# Mutating a nanobody against an MBL fold metallo-hydrolase

The target is a metallo-β-lactamase (MBL) fold metallo-hydrolase from Gammaproteobacteria, possibly one domain of a larger protein. The site consists mostly of loops and parts of helices, mixing aromatic, polar and charged residues.

Target sequence: MRLVLCLMTVFMSASTFSQTSIPKMSAENGYIEPFKMFDNVYYIGDKWVSSYAIDTSSGLVIIDTLDFPYSKWIPKNLQKLGLGDKAVSYIIVTHGHSDHVGGVEFLQSIYNSKVIMTEKGLELTKKQSEKSKGENTFMPPKVFKFAEDESEVLLGDT

Starting binder sequence: QVQLQESGGGLVQPGGSLRLSCTASESSDSILAMGWYRQISGKERELVARIISHDGSTDYSDSVKGRFTITRDNTKNTVYLQMNSLKRGDTAVYYCNAITSDYGIRYKIWGQGTQVTVSS

The predicted pose of the binder on its target:
Amino acid sequence: MRLVLCLMTVFMSASTFSQTSIPKMSAENGYIEPFKMFDNVYYIGDKWVSSYAIDTSSGLVIIDTLDFPYSKWIPKNLQKLGLGDKAVSYIIVTHGHSDHVGGVEFLQSIYNSKVIMTEKGLELTKKQSEKSKGENTFMPPKVFKFAEDESEVLLGDT
Amino acid sequence: QVQLQESGGGLVQPGGSLRLSCTASESSDSILAMGWYRQISGKERELVARIISHDGSTDYSDSVKGRFTITRDNTKNTVYLQMNSLKRGDTAVYYCNAITSDYGIRYKIWGQGTQVTVSS
Repeated sequence: MRLVLCLMTVFMSASTFSQTSIPKMSAENGYIEPFKMFDNVYYIGDKWVSSYAIDTSSGLVIIDTLDFPYSKWIPKNLQKLGLGDKAVSYIIVTHGHSDHVGGVEFLQSIYNSKVIMTEKGLELTKKQSEKSKGENTFMPPKVFKFAEDESEVLLGDT
Repeated sequence: QVQLQESGGGLVQPGGSLRLSCTASESSDSILAMGWYRQISGKERELVARIISHDGSTDYSDSVKGRFTITRDNTKNTVYLQMNSLKRGDTAVYYCNAITSDYGIRYKIWGQGTQVTVSS
């Protein structure tokens, strides 16, 4: 009797990593160098789609995540701002359309952040995720808290 | 995919005014920006004016600053280009343009074009 070690290896054809590569950081693609807006608030979005970082004593808070794969610019932008070593504690998603939420699972996989969104935002995210296809497929967040409607202060309500 | 419907072109004398409009069809795509490019005969298309959806900011080419104004009616998915103090050099085909995102794929979408002729 021979022991067949079915090591599943792996197959690294994952080499196809048909994972989307980082989009070229060029003005034609809408890239904007990140900058400090004021105080502890930084712009980390692009020309077409906004995203912000807030530097708090409890770590960074990211507001909206760009569409995937443009979300891959966000870690680079944080590094350029000197914020690359800080924890990202929260990701706040203001809208469930793919241009706001599309990077949420990607960023959560990197930073292990807690995601805050409304119930309506999550419902729309799930619809958008189900329609996403191919290399640009994105998933809803794995860990999240619901914010109440506009009557709540999101950061103070953790 | 978003479709664009333009209107408002025509013939006008130098110094006159025209207003272009462009309406985007309803679509699952996100509209990131809308505006106009123009193609002067024998040249490549060039940006004229653009409004960004997320903050309402505007871009204008230097040749039209102070004369053209882009505005948006969010309730109708419509943008307007008010063109004042028109010059013969403004004669071109004006194309409505949108930047859209369909699940991470960004497209430039174009209208059919409308002729603006500035002639005495």

Numbering is sequential along each chain, without an antibody scheme. All structures and outcomes are computed rather than measured, so real binding may differ.

## Trial 1: G104Y

Predicted affinity is lower with tyrosine replacing this CDR3 glycine. Neither design can be placed reliably on the target, so contacts offer no explanation. The starting binder remains the running best.

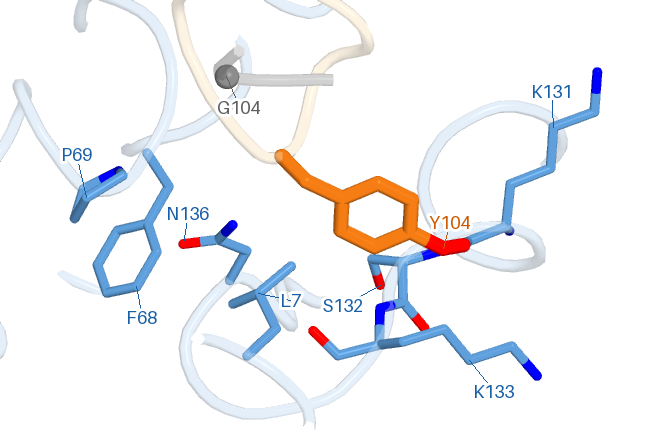
G104Y near target Phe68, Lys133 and Asn136, with the old side chain gray, the new orange and target residues blue. Each close-up shows one of several predicted models, with close polar atoms joined by dashes; the description keeps to bonds found in a majority of the models.

## Trial 2: H54R/Y103G

This pair is computed to be favorable and becomes the running best. A defined pose emerges, in which CDR2 Arg54 hydrogen-bonds to target Tyr43 and the backbone of target Lys47, while lying against target Lys47, Trp48 and Val49. The backbone of CDR3 Gly103 hydrogen-bonds to target Gln128. Arginine's reach, glycine's compactness or both may help.

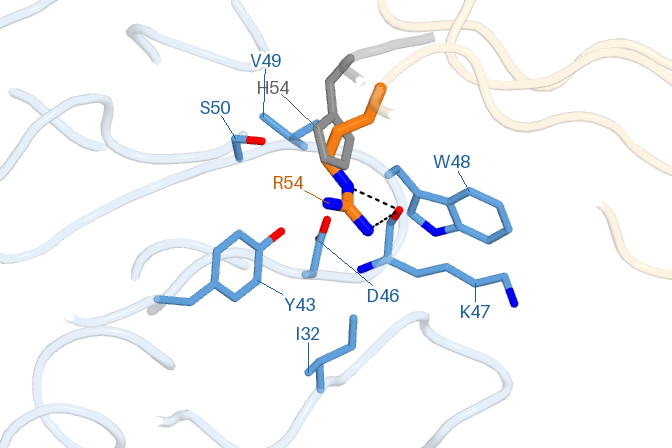
H54R with target Tyr43, Lys47, Trp48 and Val49.

## Trial 3: I105G

I105G is predicted to stabilize the complex and is carried forward. CDR3 Ile105 rests against target Asn136, which glycine only grazes. A more flexible loop may settle differently: binder Gly103 gains a backbone hydrogen bond to target Ser98, and binder Arg106 packs against target Asp67, although binder Ser101 loses its bond to that aspartate.

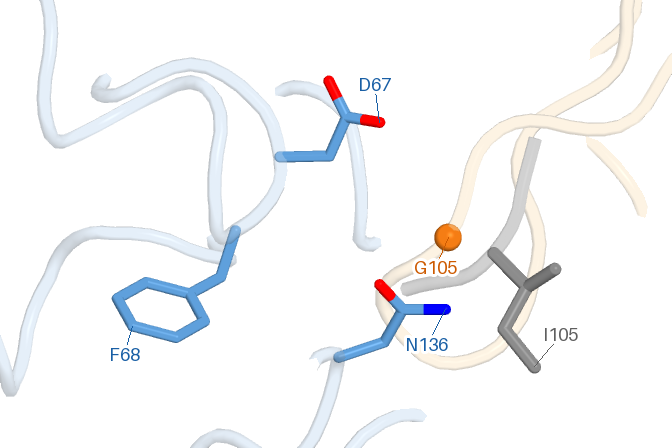
I105G with target Asp67, Phe68 and Asn136.

## Trial 4: D29E/S30G/I99L

Predicted affinity is higher, and all three mutations enter the running best. In CDR1, Asp29 has no lasting contact, whereas the longer Glu29 touches and hydrogen-bonds to target His95. Binder Gly30 gives up serine's bond to target Asp99, and CDR3 Leu99 meets target Trp48 as isoleucine does. Binder Ser101 also gains hydrogen bonds to target Asp67 and His97. No single mutation can take the credit.

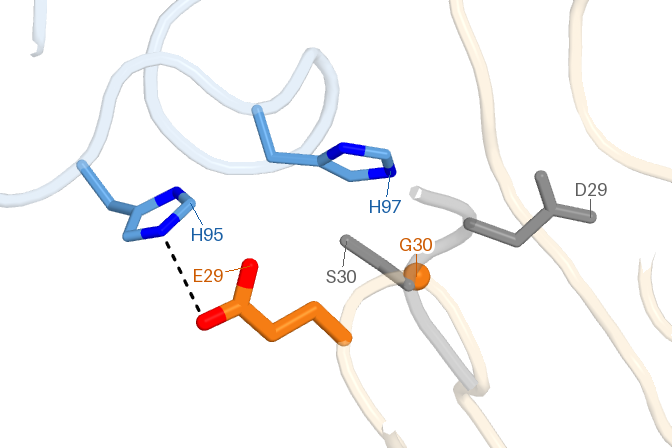
D29E/S30G with target His95 and His97, the old binder laid onto the new pose.

## Trial 5: A33N

A33N is computed to be neutral and is not kept. Either CDR1 side chain contacts target Trp48. Binder Arg106 gains a hydrogen bond to the backbone of target Asn29 while binder Glu29 loses packing against target His95, changes that may cancel.

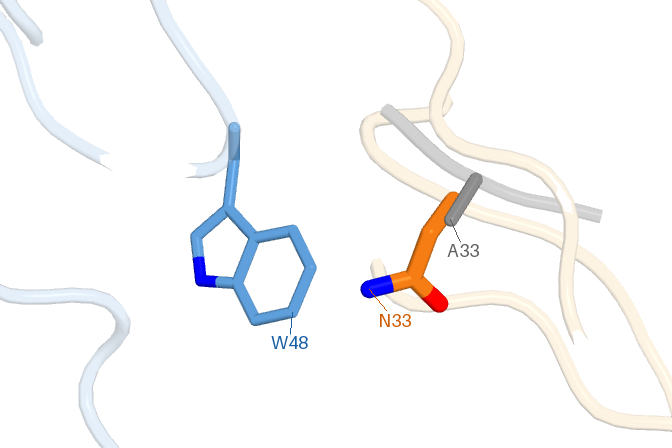
A33N beside target Trp48.

## Trial 6: L32Y/D59R

Together these are predicted to destabilize the complex greatly, leaving no reliable pose. In the running best, CDR1 Leu32 nestles against target Trp48, Val49 and Asp99, and CDR2 Asp59 forms a salt bridge with target Lys47. Tyrosine may fit poorly, and arginine would turn attraction into repulsion.

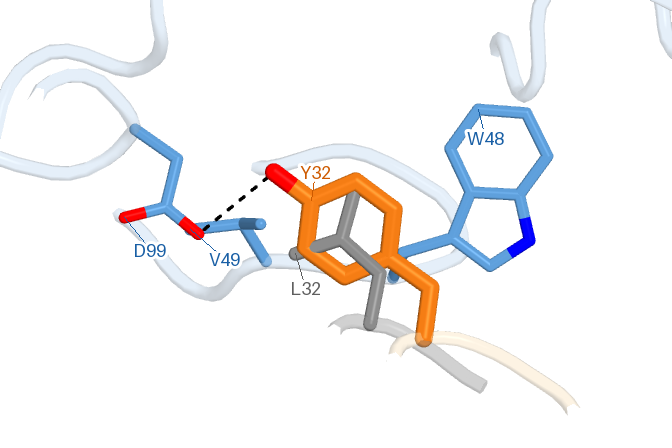
L32Y with target Trp48, Val49 and Asp99.

## Trial 7: G30S

Restoring this CDR1 serine leaves predicted affinity about unchanged, so the running best keeps glycine. Glycine only brushes target His97, while serine hydrogen-bonds to target Asp99. However, binder Glu29 and Arg54 lose some contacts, perhaps offsetting that bond. This suggests that S30G contributes little in trial 4.

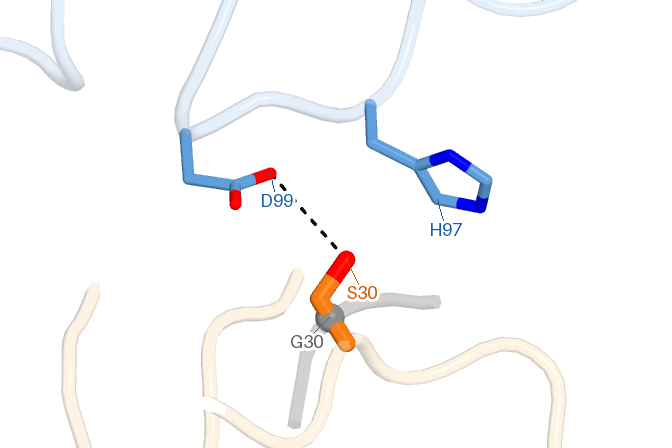
G30S with target His97 and Asp99.

## Trial 8: R54Y/L99N/G104T

The combination is computed to be strongly unfavorable, and the binder's placement becomes uncertain. Tyrosine probably cannot reproduce binder Arg54's hydrogen bonds, and asparagine offers target Trp48 less nonpolar surface than leucine does. Threonine may restrict CDR3 where the Gly104 backbone bonds to target Asn136.

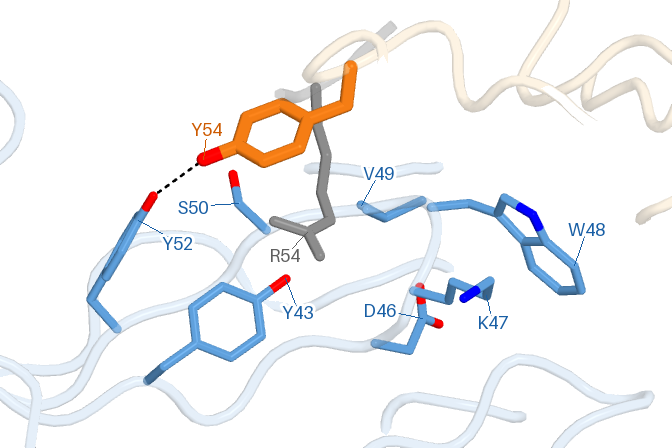
R54Y with target Tyr43, Asp46, Lys47 and Trp48.

## Trial 9: L32I/R50L/R106Y

Predicted affinity is far lower, with no dependable pose. CDR2 Arg50 touches target Trp48 but sits near the like-charged target Lys47. Any relief from removing that repulsion seems outweighed, perhaps by reshaping binder Leu32 or losing the salt bridges from CDR3 Arg106 to target Asp46 and Asp67.

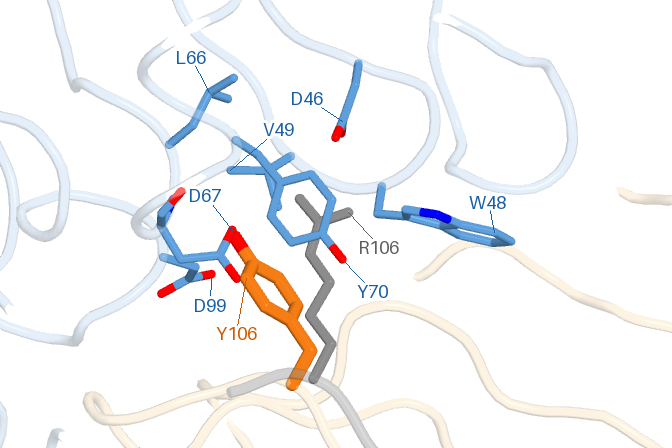
R106Y laid onto the earlier design's pose, with target Asp46, Asp67 and Tyr70.

## Trial 10: A33W/R50W

These tryptophans are predicted to destabilize the complex severely. Binder Ala33 and Arg50 both already touch target Trp48, so bulky rings may overcrowd it, though the variant yields no trustworthy pose to confirm this.

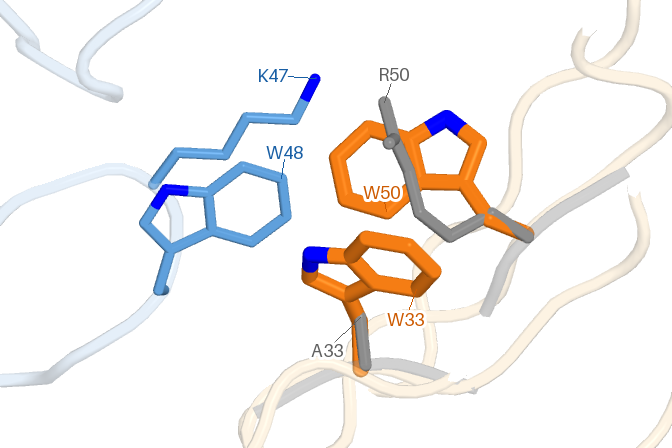
A33W/R50W laid onto the earlier design's pose, with target Lys47 and Trp48.

## Trial 11: L99V/G103S

This CDR3 pair is computed to be highly unfavorable. The shorter valine loses leucine's contact with target Trp48. Serine adds bonds to target Ser98 and Gln128 but loses glycine's backbone bond to target Ser132, and binder Glu29, Arg54 and Ser101 shed contacts too. Local gains apparently cannot repay the wider losses.

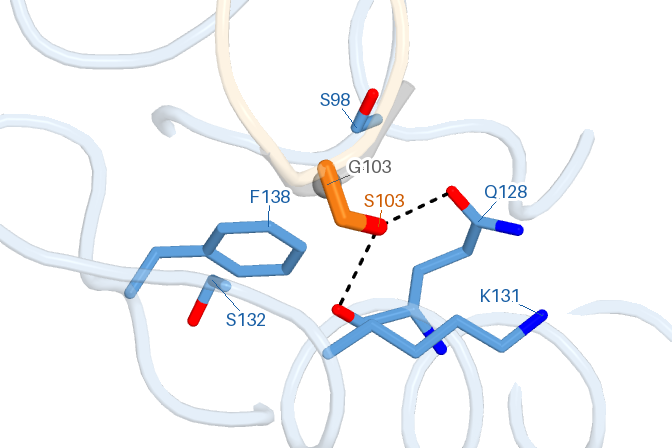
G103S with target Ser98, Gln128, Lys131 and Ser132.

## Trial 12: I52F/L99P/S101N

Predicted affinity is much lower, and the pose is unresolved. CDR2 Ile52 fits against target Lys47 and Trp48, where phenylalanine may be too large. Proline could distort CDR3, and asparagine could upset binder Ser101's bonds to target Asp67 and His97.

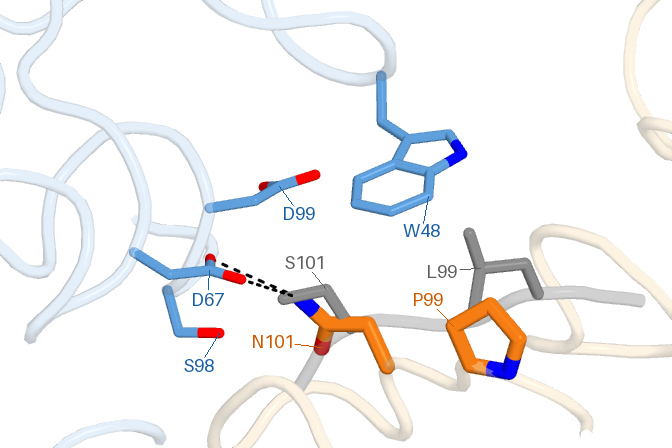
L99P/S101N with target Trp48, Asp67, Ser98 and Asp99.

## Trial 13: R54T/L99R/R106F

These mutations are predicted to destabilize the complex sharply, and no clear pose remains. They remove the binder arginines that bond to target Tyr43, Asp46 and Asp67, and put a charge where leucine meets target Trp48. Any of these could be responsible.

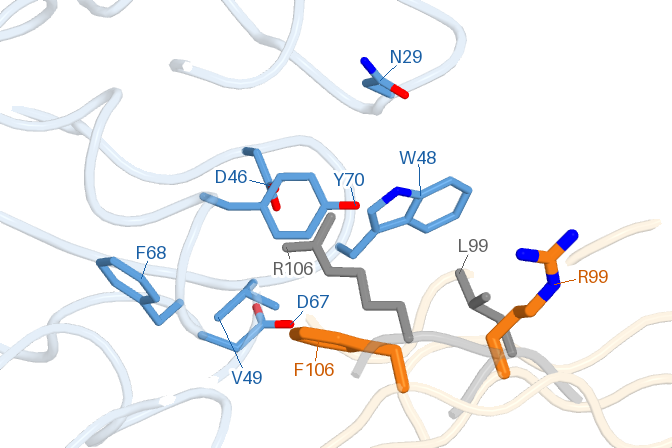
L99R/R106F laid onto the earlier design's pose, with target Asp46, Trp48 and Asp67.

## Trial 14: A33P/D102S/G103Y

This set is computed to be very unfavorable. Binder Pro33 still contacts target Trp48, and binder position 102 stays peripheral. Binder Tyr103 leans on target Lys131 but lacks glycine's backbone bonds to target Gln128 and Ser132, while binder Ser101 loses its bonds too. Disturbance of CDR3 is a plausible cause.

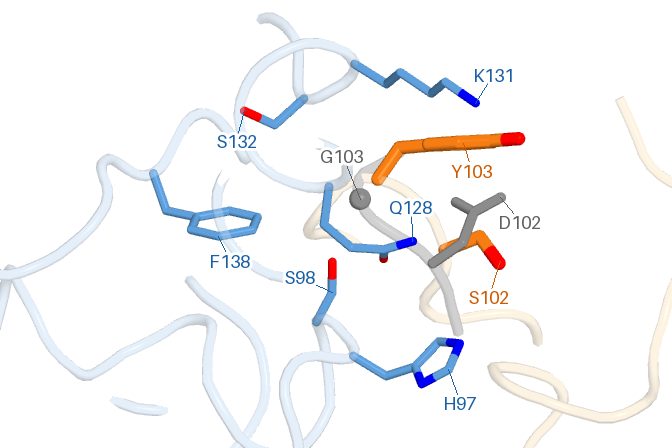
D102S/G103Y with target Ser98, Gln128, Lys131 and Ser132.

## Trial 15: L32I

With L32I alone, predicted affinity is far lower. Isoleucine keeps contact with target Trp48 but loses target Val49 and Asp99, and binder Arg54 no longer packs against target Lys47. Leucine and isoleucine are isomers, so where the side chain branches seems to matter. This mutation could suffice to explain trial 9.

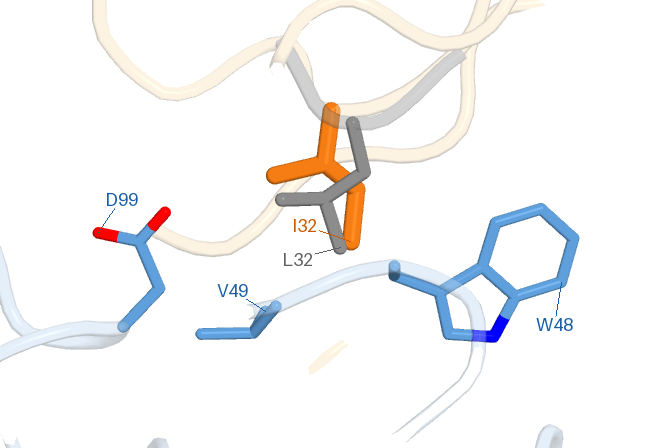
L32I with target Trp48, Val49 and Asp99.

## Trial 16: E29R/R50T

The pair is computed to be unfavorable. Binder Arg29 preserves glutamate's contacts with target His95 and also reaches target His97, but binder Thr50 loses touch with target Trp48. Binder Ala33 also leaves that ring, and binder Asp59 loses its salt bridge. Binder Arg50 may therefore support this patch despite its charge.

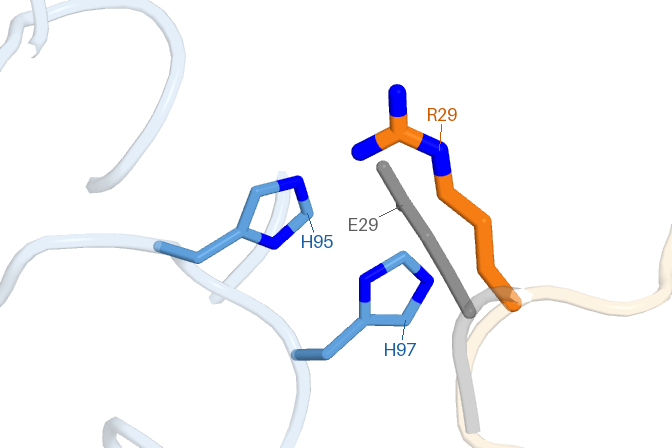
E29R with target His95 and His97.

## Trial 17: R106T

R106T is predicted to destabilize the complex greatly, leaving the pose undefined. Binder Arg106 forms salt bridges with target Asp46 and Asp67 and lies against target Tyr70. Short, neutral threonine probably lacks both the reach and the charge required.

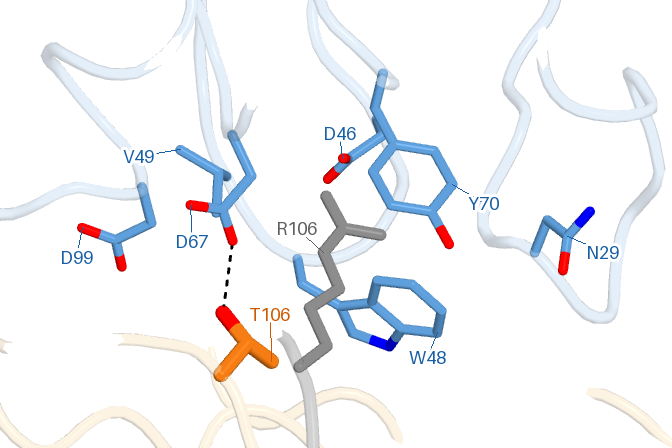
R106T with target Asp46, Asp67 and Tyr70.

## The overall best: D29E/S30G/H54R/I99L/Y103G/I105G

The design from trial 4 is the overall best. Its predicted affinity is far higher than the starting binder's, although its interface is modelled with only moderate confidence.

Final binder sequence: QVQLQESGGGLVQPGGSLRLSCTASESSEGILAMGWYRQISGKERELVARIISRDGSTDYSDSVKGRFTITRDNTKNTVYLQMNSLKRGDTAVYYCNALTSDGGGRYKIWGQGTQVTVSS

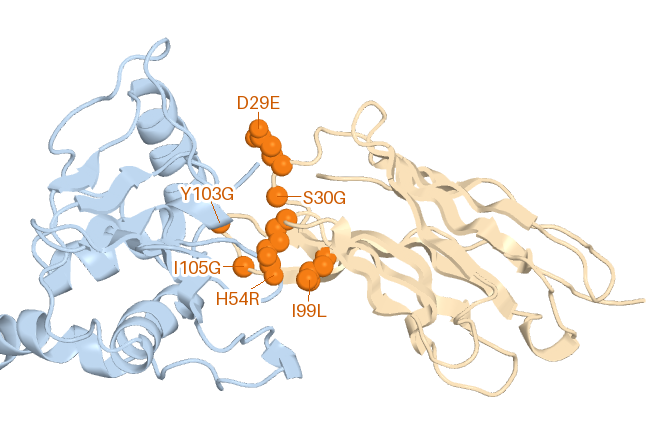
The final complex, with the target pale blue, the binder pale orange and mutated side chains as orange spheres.

## What this target wants from a binder

The predictions favor surrounding target Trp48 with binder Leu32, Ala33, Arg50, Ile52, Arg54 and Leu99. Leucine's shape appears especially important at binder position 32, whereas position 33 tolerates asparagine.

Around that patch, they favor complementary polar groups: binder Arg106 against target Asp46 and Asp67, binder Arg54 against target Tyr43 and nearby backbone, binder Asp59 against target Lys47, and binder Glu29 against target His95. In CDR3, they favor Ser101 and glycines at 103 to 105, which probably let the backbone approach and hydrogen-bond.

The clearest binder mutations to avoid are L32I and R106T, each tested alone. Bulk in the glycine stretch also looks costly. Evidence against large rings beside target Trp48, or against shorter or polar replacements for binder Leu99, comes only from combined mutations and is less certain.